# Mutating a nanobody against a bacterial DUF1902 protein

The target, a bacterial DUF1902 domain-containing protein: MNEVLFIRAEWDDEANVWVATSDDVPGLATEADSMEELSAKLRIMVPELLDANGYPDGVDVPYELLARKFFVAQRNAA

The starting nanobody (VHH): EVQLQASGGGLVQAGGSLRLSCAASRSIVSFDGMGWYRQAPGKQRELVASISSRGIKQYPDSVKGRFAISRDNAENTVYLQMNSLKPEDTAVYYCNTMIDGRTMFWGQGTQVTVSS

Modelled complex:
């Protein structure tokens, strides 16, 4: 047990949701309409998946949620 | 509470196909999402397919193009179609769901064995 677990959230333009996955939390795949909702789901899902993967009981495991969304600034002529 | 029944496993030759079923004890229309996972002896459990309540499907690279998840709300069942099976796909396969954004439920596993 070493490190902060990384969870990546990417915006899905077709479904209009944030999609969370992680290489550090095997089995994590979920979505939510907002980062608030996603964070709330992860508070439940991450411990459940760590338990399913045999993580030691009673050890707090820090994790980081990193979100990415790309935008294009539209610029008008002066 | 919900109970999930996974079935459809068995012995198959490499290159073959199997279809797994995960039948729920109640309606799956309100579930937050459902997934299929597998675990080989001595390895961590890994996701092989998920389908969200909105129909968003995800697969790891190891099975992308070979596995397909689908759901049938009328039958309260989620399916995993596994094609082009390889010996490394040998594992116990589990289905799960998340209900009310709070609790994950896991089904009992079904054994898939792919012979070379």
């Amino acid at each position: 047990m070493n490190e902060v677990l990384f969870i990546r959230a990417e915006w899905d333009d077709e479904a209009n949701v944030w999609v969370a996955t992680s290489d550090d939390v095997p089995g994590l795949a979920t979505e939510a309409d907002s980062m608030e909702e996603l964070s709330a789901k992860l508070r439940i899902m991450v411990p459940e998946l760590l338990d399913a993967n045999g993580y030691p009981d009673g050890v707090d495991v820090p994790y980081e949620l990193l979100a990415r969304k790309f935008f294009v600034a539209q610029r008008n002529a002066a | 509470e919900v109970q999930l029944q996974a079935s459809g496993g068995g012995l198959v030759q490499a290159g073959g196909s199997l279809r797994l079923s995960c039948a729920a004890s109640r309606s799956i229309v309100s579930f937050d999402g459902m997934g299929w996972y597998r675990q080989a002896p001595g390895k961590q459990r890994e996701l092989v397919a998920s389908i969200s309540s909105r129909g968003i499907k995800q697969y790891p690279d190891s099975v992308k193009g070979r596995f397909a998840i689908s759901r049938d709300n009328a039958e309260n069942t989620v399916y995993l179609q596994m094609n082009s099976l390889k010996p490394e796909d040998t594992a116990v396969y589990y289905c799960n769901t998340m209900i009310d954004g709070r609790t994950m439920f896991w089904g009992q596993g079904t054994q898939v064995t792919v012979s070379s």

The site on the target spanned a helical stretch from K41 to N53, strand residues V17, V19, T21, T30 and E31, and nearby loops, including P26 to A29. Numbering is sequential along each chain, not by an antibody scheme.

All structures and outcomes here were computed, not measured. Each step mutated the reference, meaning the best design so far. The first reference was the starting nanobody, which had no reliable pose on the target.

## Step 1: Q58K and R102E

Neither Q58 in CDR2 nor R102 in CDR3 had contacts that could be trusted. The predicted consequence of Q58K and R102E was preserved binding. The pose remained uncertain, leaving the charge changes uninterpretable, and the reference stood.

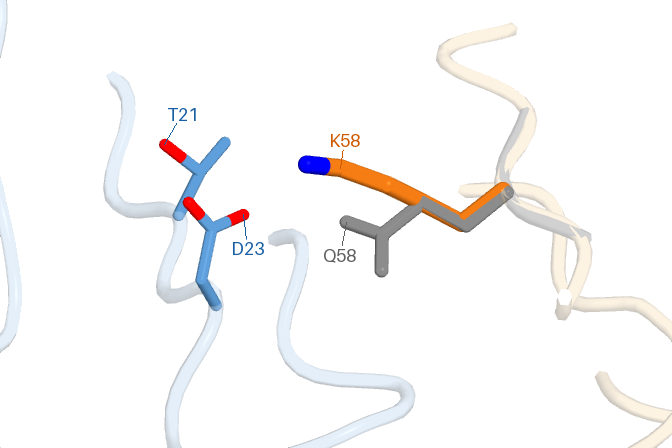
Q58K near target T21 and D23, with the old binder laid onto the new pose; close-ups show old side chains gray, new ones orange and target residues blue. Throughout, dashed lines are the polar contacts of just the one model drawn; the description keeps to bonds found in a majority of the models.

## Step 2: Q58W and M98E

Q58 and CDR3's M98 likewise had no established partners. Carrying Q58W and M98E, the binder was predicted to attach less firmly. With no settled pose on either side, contacts could not explain the loss, and both mutations were dropped.

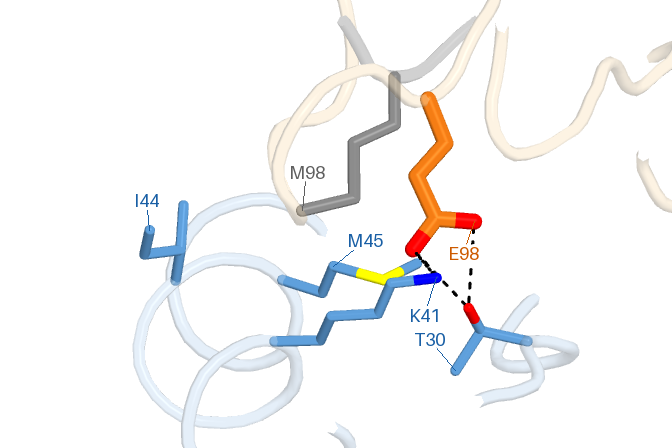
M98E with target T30, K41, I44 and M45.

## Step 3: T103G

T103, in CDR3, had no defined contacts either. With T103G tried alone, modelled binding rose. A credible pose emerged, in which G103 just grazed the target's I44 and E48. So little contact suggested that the benefit came from removing a branched side chain or freeing the backbone. This became the reference.

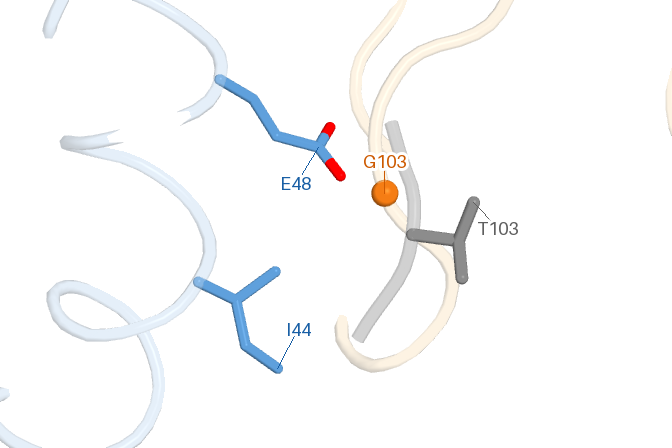
T103G beside target I44 and E48.

## Step 4: R54K and M98E

R54 in CDR2 formed a salt bridge with the target's D12 and lay against E31, while M98 rested on the target's M45 and L49. The predicted outcome of R54K and M98E was a loss of affinity. The pose became unreliable, and neither was kept. A carboxylate on that hydrophobic patch was the likelier culprit, though lysine may have contributed.

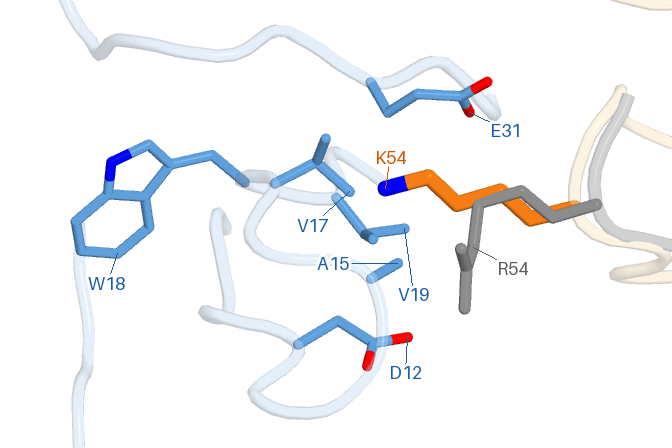
R54K with target D12, A15, V17, W18, V19 and E31, the variant laid onto the earlier design's pose.

## Step 5: S53A and G103A

S53 in CDR2 hydrogen-bonded to the target's E31, and G103 brushed I44 and E48. Together, S53A and G103A were roughly binding-neutral in the prediction. Neither alanine held a steady contact; M98 gained the target's E48, and D100 lost its packing on the target's K41. The serine's hydrogen bond seemed dispensable, and the reference stayed.

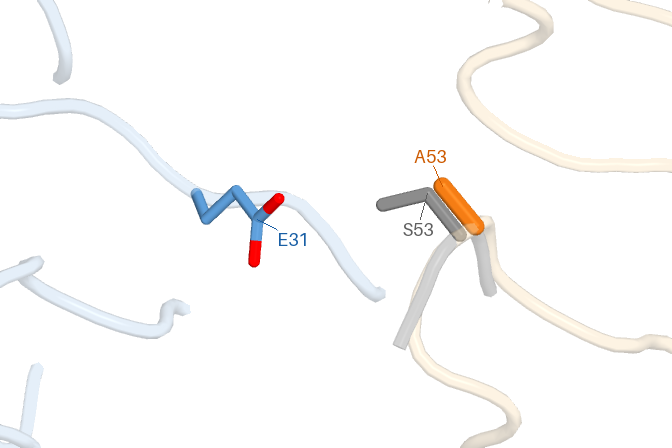
S53A next to target E31.

## Step 6: G103T and M104F

Beside the lightly touching G103, M104 packed against the target's E48, L49 and A52. With G103T and M104F in place, predicted binding was weaker than for the reference. The pose was again uncertain, and both were discarded. Restoring threonine undid step 3, which could have explained the loss without implicating phenylalanine.

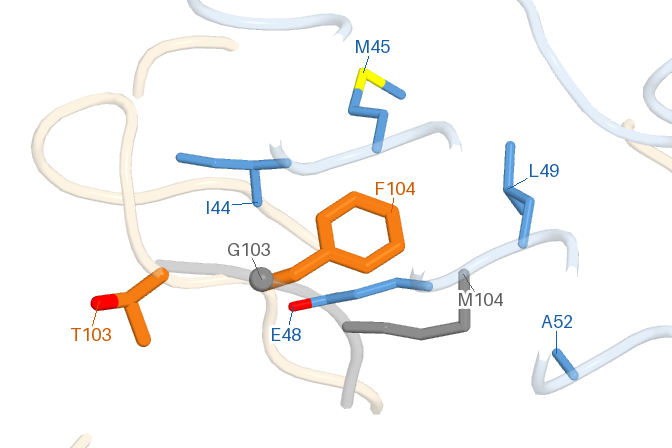
M104F and G103T with target I44, M45, E48, L49 and A52.

## Step 7: G33L, R54Y and Q58M

G33 in CDR1 made no lasting contact, R54 met the target's D12 and E31, and Q58 lay on target G27, hydrogen-bonding to the backbone of G27 and L28. The computed consequence of G33L, R54Y and Q58M was greatly strengthened binding.

L33 now reached the target's A29, M45 and L49, Y54 covered A15, V17 and E31, and M58 lay on T21 and G27. Elsewhere, S50 gained a hydrogen bond to the target's G27 backbone, while M104 left L49. New hydrophobic burial probably outweighed the lost salt bridge and glutamine hydrogen bonds, though no mutation could be credited alone. All three entered the reference.

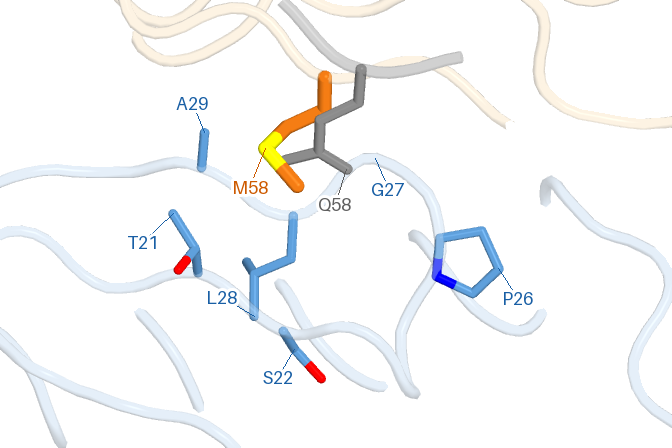
Q58M with target T21, S22 and P26 to A29.

## Step 8: L33M, Y54F and G103D

L33 and Y54 held their new hydrophobic patches, and G103 skimmed the target's E48. Carrying L33M, Y54F and G103D, the binder was expected to attach far less firmly. F54 kept tyrosine's partners, M33 traded the target's A29 for G27, and D103 sat close to E48. Repulsion between those acids was a plausible cause, although the two conservative changes could not be cleared. None was kept.

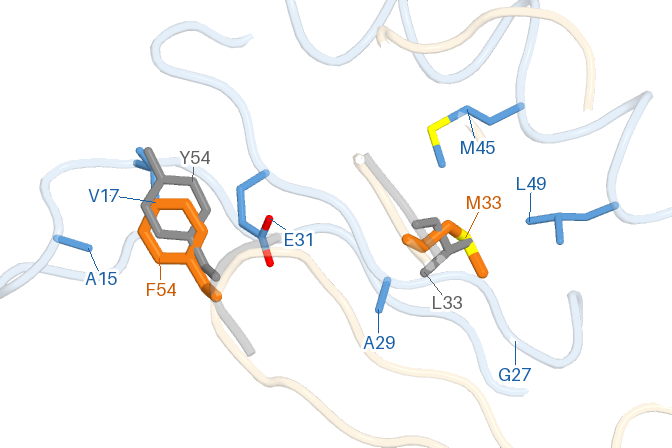
L33M and Y54F with target A15, V17, G27, A29, E31, M45 and L49.

## Step 9: D32Y, S53D and D100Y

D32 in CDR1 hydrogen-bonded to the target's T30 and paired with K41, despite lying near the acidic E31. S53 bonded to that E31, and D100 leaned on K41. When D32Y, S53D and D100Y were tried, modelled binding dropped sharply.

Y32 packed against the target's K41 and M45 without the polar bonds, Y100 found no stable partner, and D53 placed its charge beside E31. Losing both acids near the lysine while adding one by the glutamate probably spoiled the charge match. The reference stood.

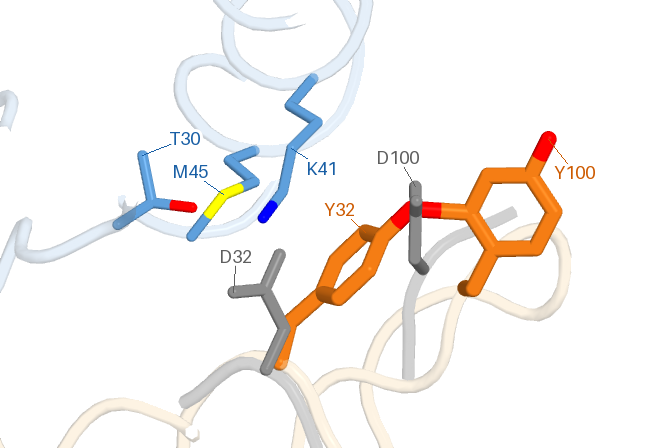
D32Y and D100Y with target T30, K41 and M45.

## Step 10: Y54E and G103L

Y54 spanned the target's A15, V17 and E31, while G103 hardly reached E48. The predicted outcome of Y54E and G103L was a loss of affinity. E54 retained only E31, and L103 made no consistent contact. Uncovering the small hydrophobic patch probably cost binding, and the pair was set aside.

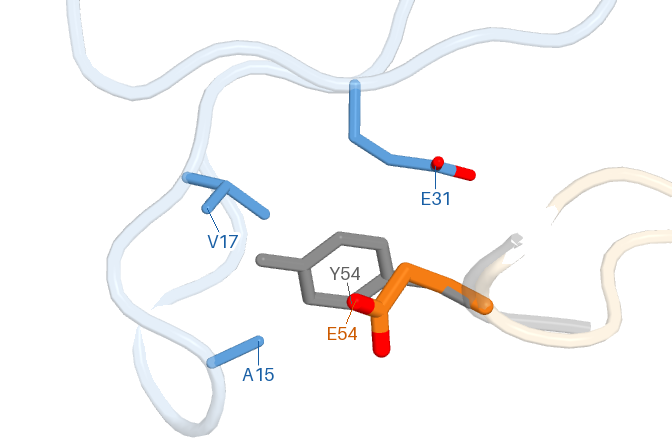
Y54E with target A15, V17 and E31.

## Step 11: S53R and M58Q

S53 still hydrogen-bonded to the target's E31, and M58 rested on T21 and G27. S53R with M58Q was a predicted gain for binding. R53 only grazed E31, and the restored Q58 touched just G27, so the contacts did not explain the gain. A positive charge near an acidic surface may have helped. Both were carried forward, showing that methionine at 58 was not essential.

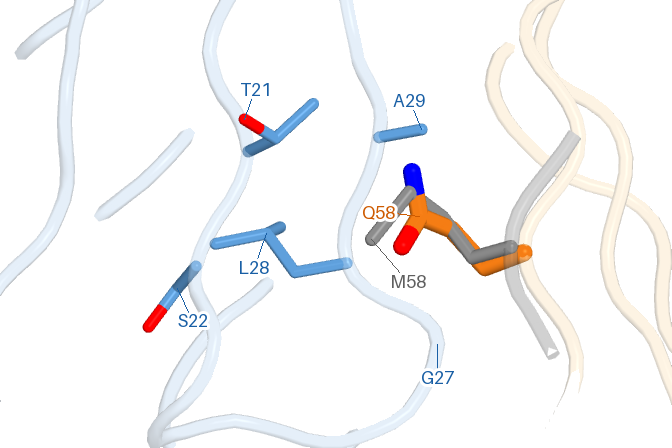
M58Q with target T21, S22, G27, L28 and A29.

## Step 12: S52T and Y54R

S52 in CDR2 sat against the target's A29 and hydrogen-bonded to E31. Y54 kept its three partners and also made a backbone hydrogen bond with E31. With S52T and Y54R in place, computed binding was much weaker than for the reference.

Both hydrogen bonds to E31 disappeared, and R54 missed the target's V17. Farther away, L33 lost target A29 and framework Y37 lost its bond to target N53. The extra methyl, the missing ring or both may have shifted the binder, and neither mutation was retained.

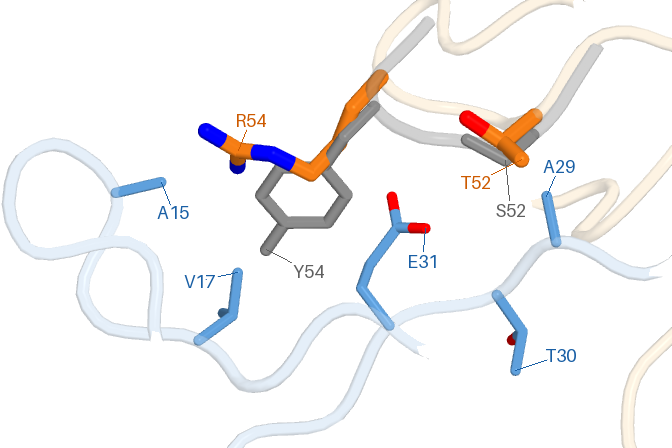
Y54R and S52T with target A15, V17, A29, T30 and E31.

## Step 13: L33F, S52Y and M104N

L33 contacted the target's A29, M45 and L49, and S52 met A29 and E31. M104 packed on the target's E48 and A52, with a backbone hydrogen bond to E48. The predicted consequence of L33F, S52Y and M104N was severely weakened binding. No dependable pose remained, and all were dropped. Two rings may have crowded the target's A29, while asparagine offered less hydrophobic surface to the helix.

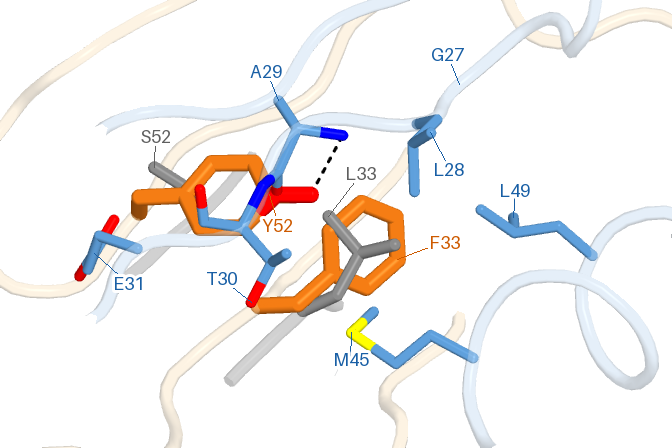
S52Y and L33F with target G27 to E31, M45 and L49.

## Step 14: S50D, Y54L and R102H

S50 in CDR2 lay on the target's G27 and hydrogen-bonded to its backbone. Y54 covered target A15, V17 and E31, and R102 brushed target I44. Carrying S50D, Y54L and R102H, the binder was predicted to attach less firmly.

D50 lost the hydrogen bond, L54 no longer reached V17, and H102 had no steady partner. The bonds from S52 and Y37 also went, and new contacts from the binder's Q44 to target N53 and G54 apparently did not compensate. The reference was unchanged.

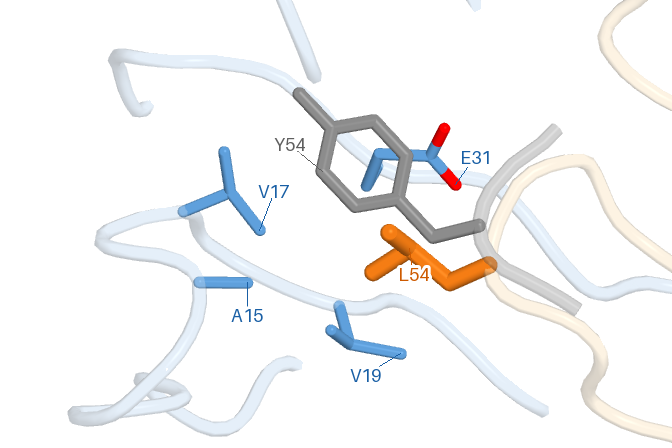
Y54L with target A15, V17, V19 and E31.

## Step 15: S52K and D100G

S52 bridged the target's A29 and E31, whereas D100 now scarcely touched K41. When S52K and D100G were tried, modelled binding fell steeply. The pose became indeterminate, and both were rejected. Despite the nearby glutamate, lysine may have been too large for serine's place, though glycine could also have loosened CDR3.

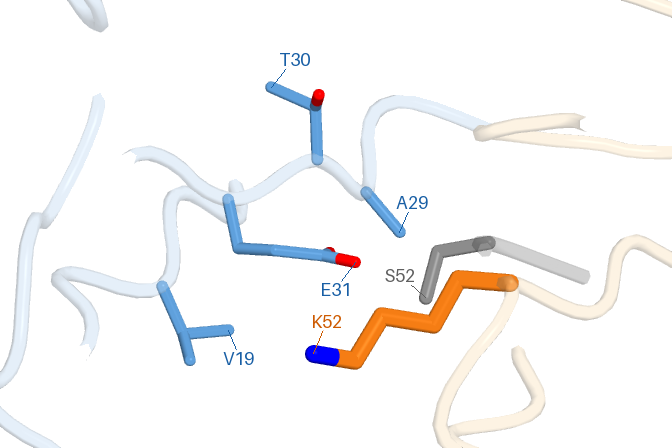
S52K with target V19, A29, T30 and E31.

## Step 16: G103N

G103 made only glancing contact with the target's E48. For G103N, the predicted outcome was essentially no change in affinity. N103 grazed target I44 and E48, and M104 replaced M98 against L49. The position evidently had room for a modest neutral side chain, but the reference kept glycine.

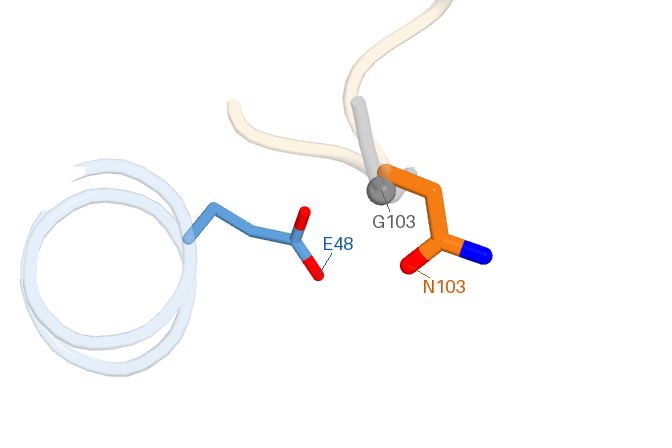
G103N beside target E48.

## What the predictions favor

The best design came from step 11 and differed from the start by G33L, S53R, R54Y and T103G. It had a well-defined modelled interface and far stronger predicted binding.

Its sequence: EVQLQASGGGLVQAGGSLRLSCAASRSIVSFDLMGWYRQAPGKQRELVASISRYGIKQYPDSVKGRFAISRDNAENTVYLQMNSLKPEDTAVYYCNTMIDGRGMFWGQGTQVTVSS

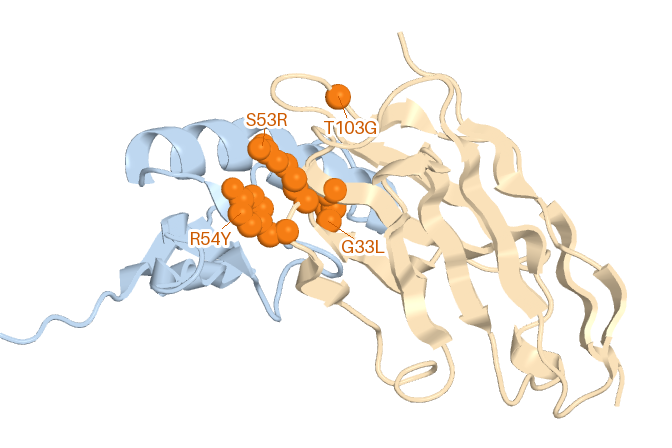
The whole final complex, target pale blue and binder pale orange, with side chains that differ from the start as orange spheres.

The predictions favor hydrophobic cover for the target's helix: leucine at binder position 33 and methionine at 98 over M45 and L49, and methionine at 104 against E48 and A52. The binder's framework Y37, R45 and W106 also met the target's A52, and L47 lay on P26 and G27, though none was varied.

On the strand side, they favor tyrosine at 54 across the target's A15, V17 and E31, beside the binder's I56 on V19 and A29. Small serines at 50 and 52 supplied hydrogen bonds to the target's G27 backbone and E31, and aspartate at 32 paired with its K41. Arginine suited 53 alongside glutamine at 58, and 103 accepted glycine or asparagine.

They disfavor acids near the target's E31 and E48 or on its hydrophobic patch, anything larger than serine at 52, and threonine at 103. Only the last was isolated by a single mutation; the other warnings are inferences from combined changes.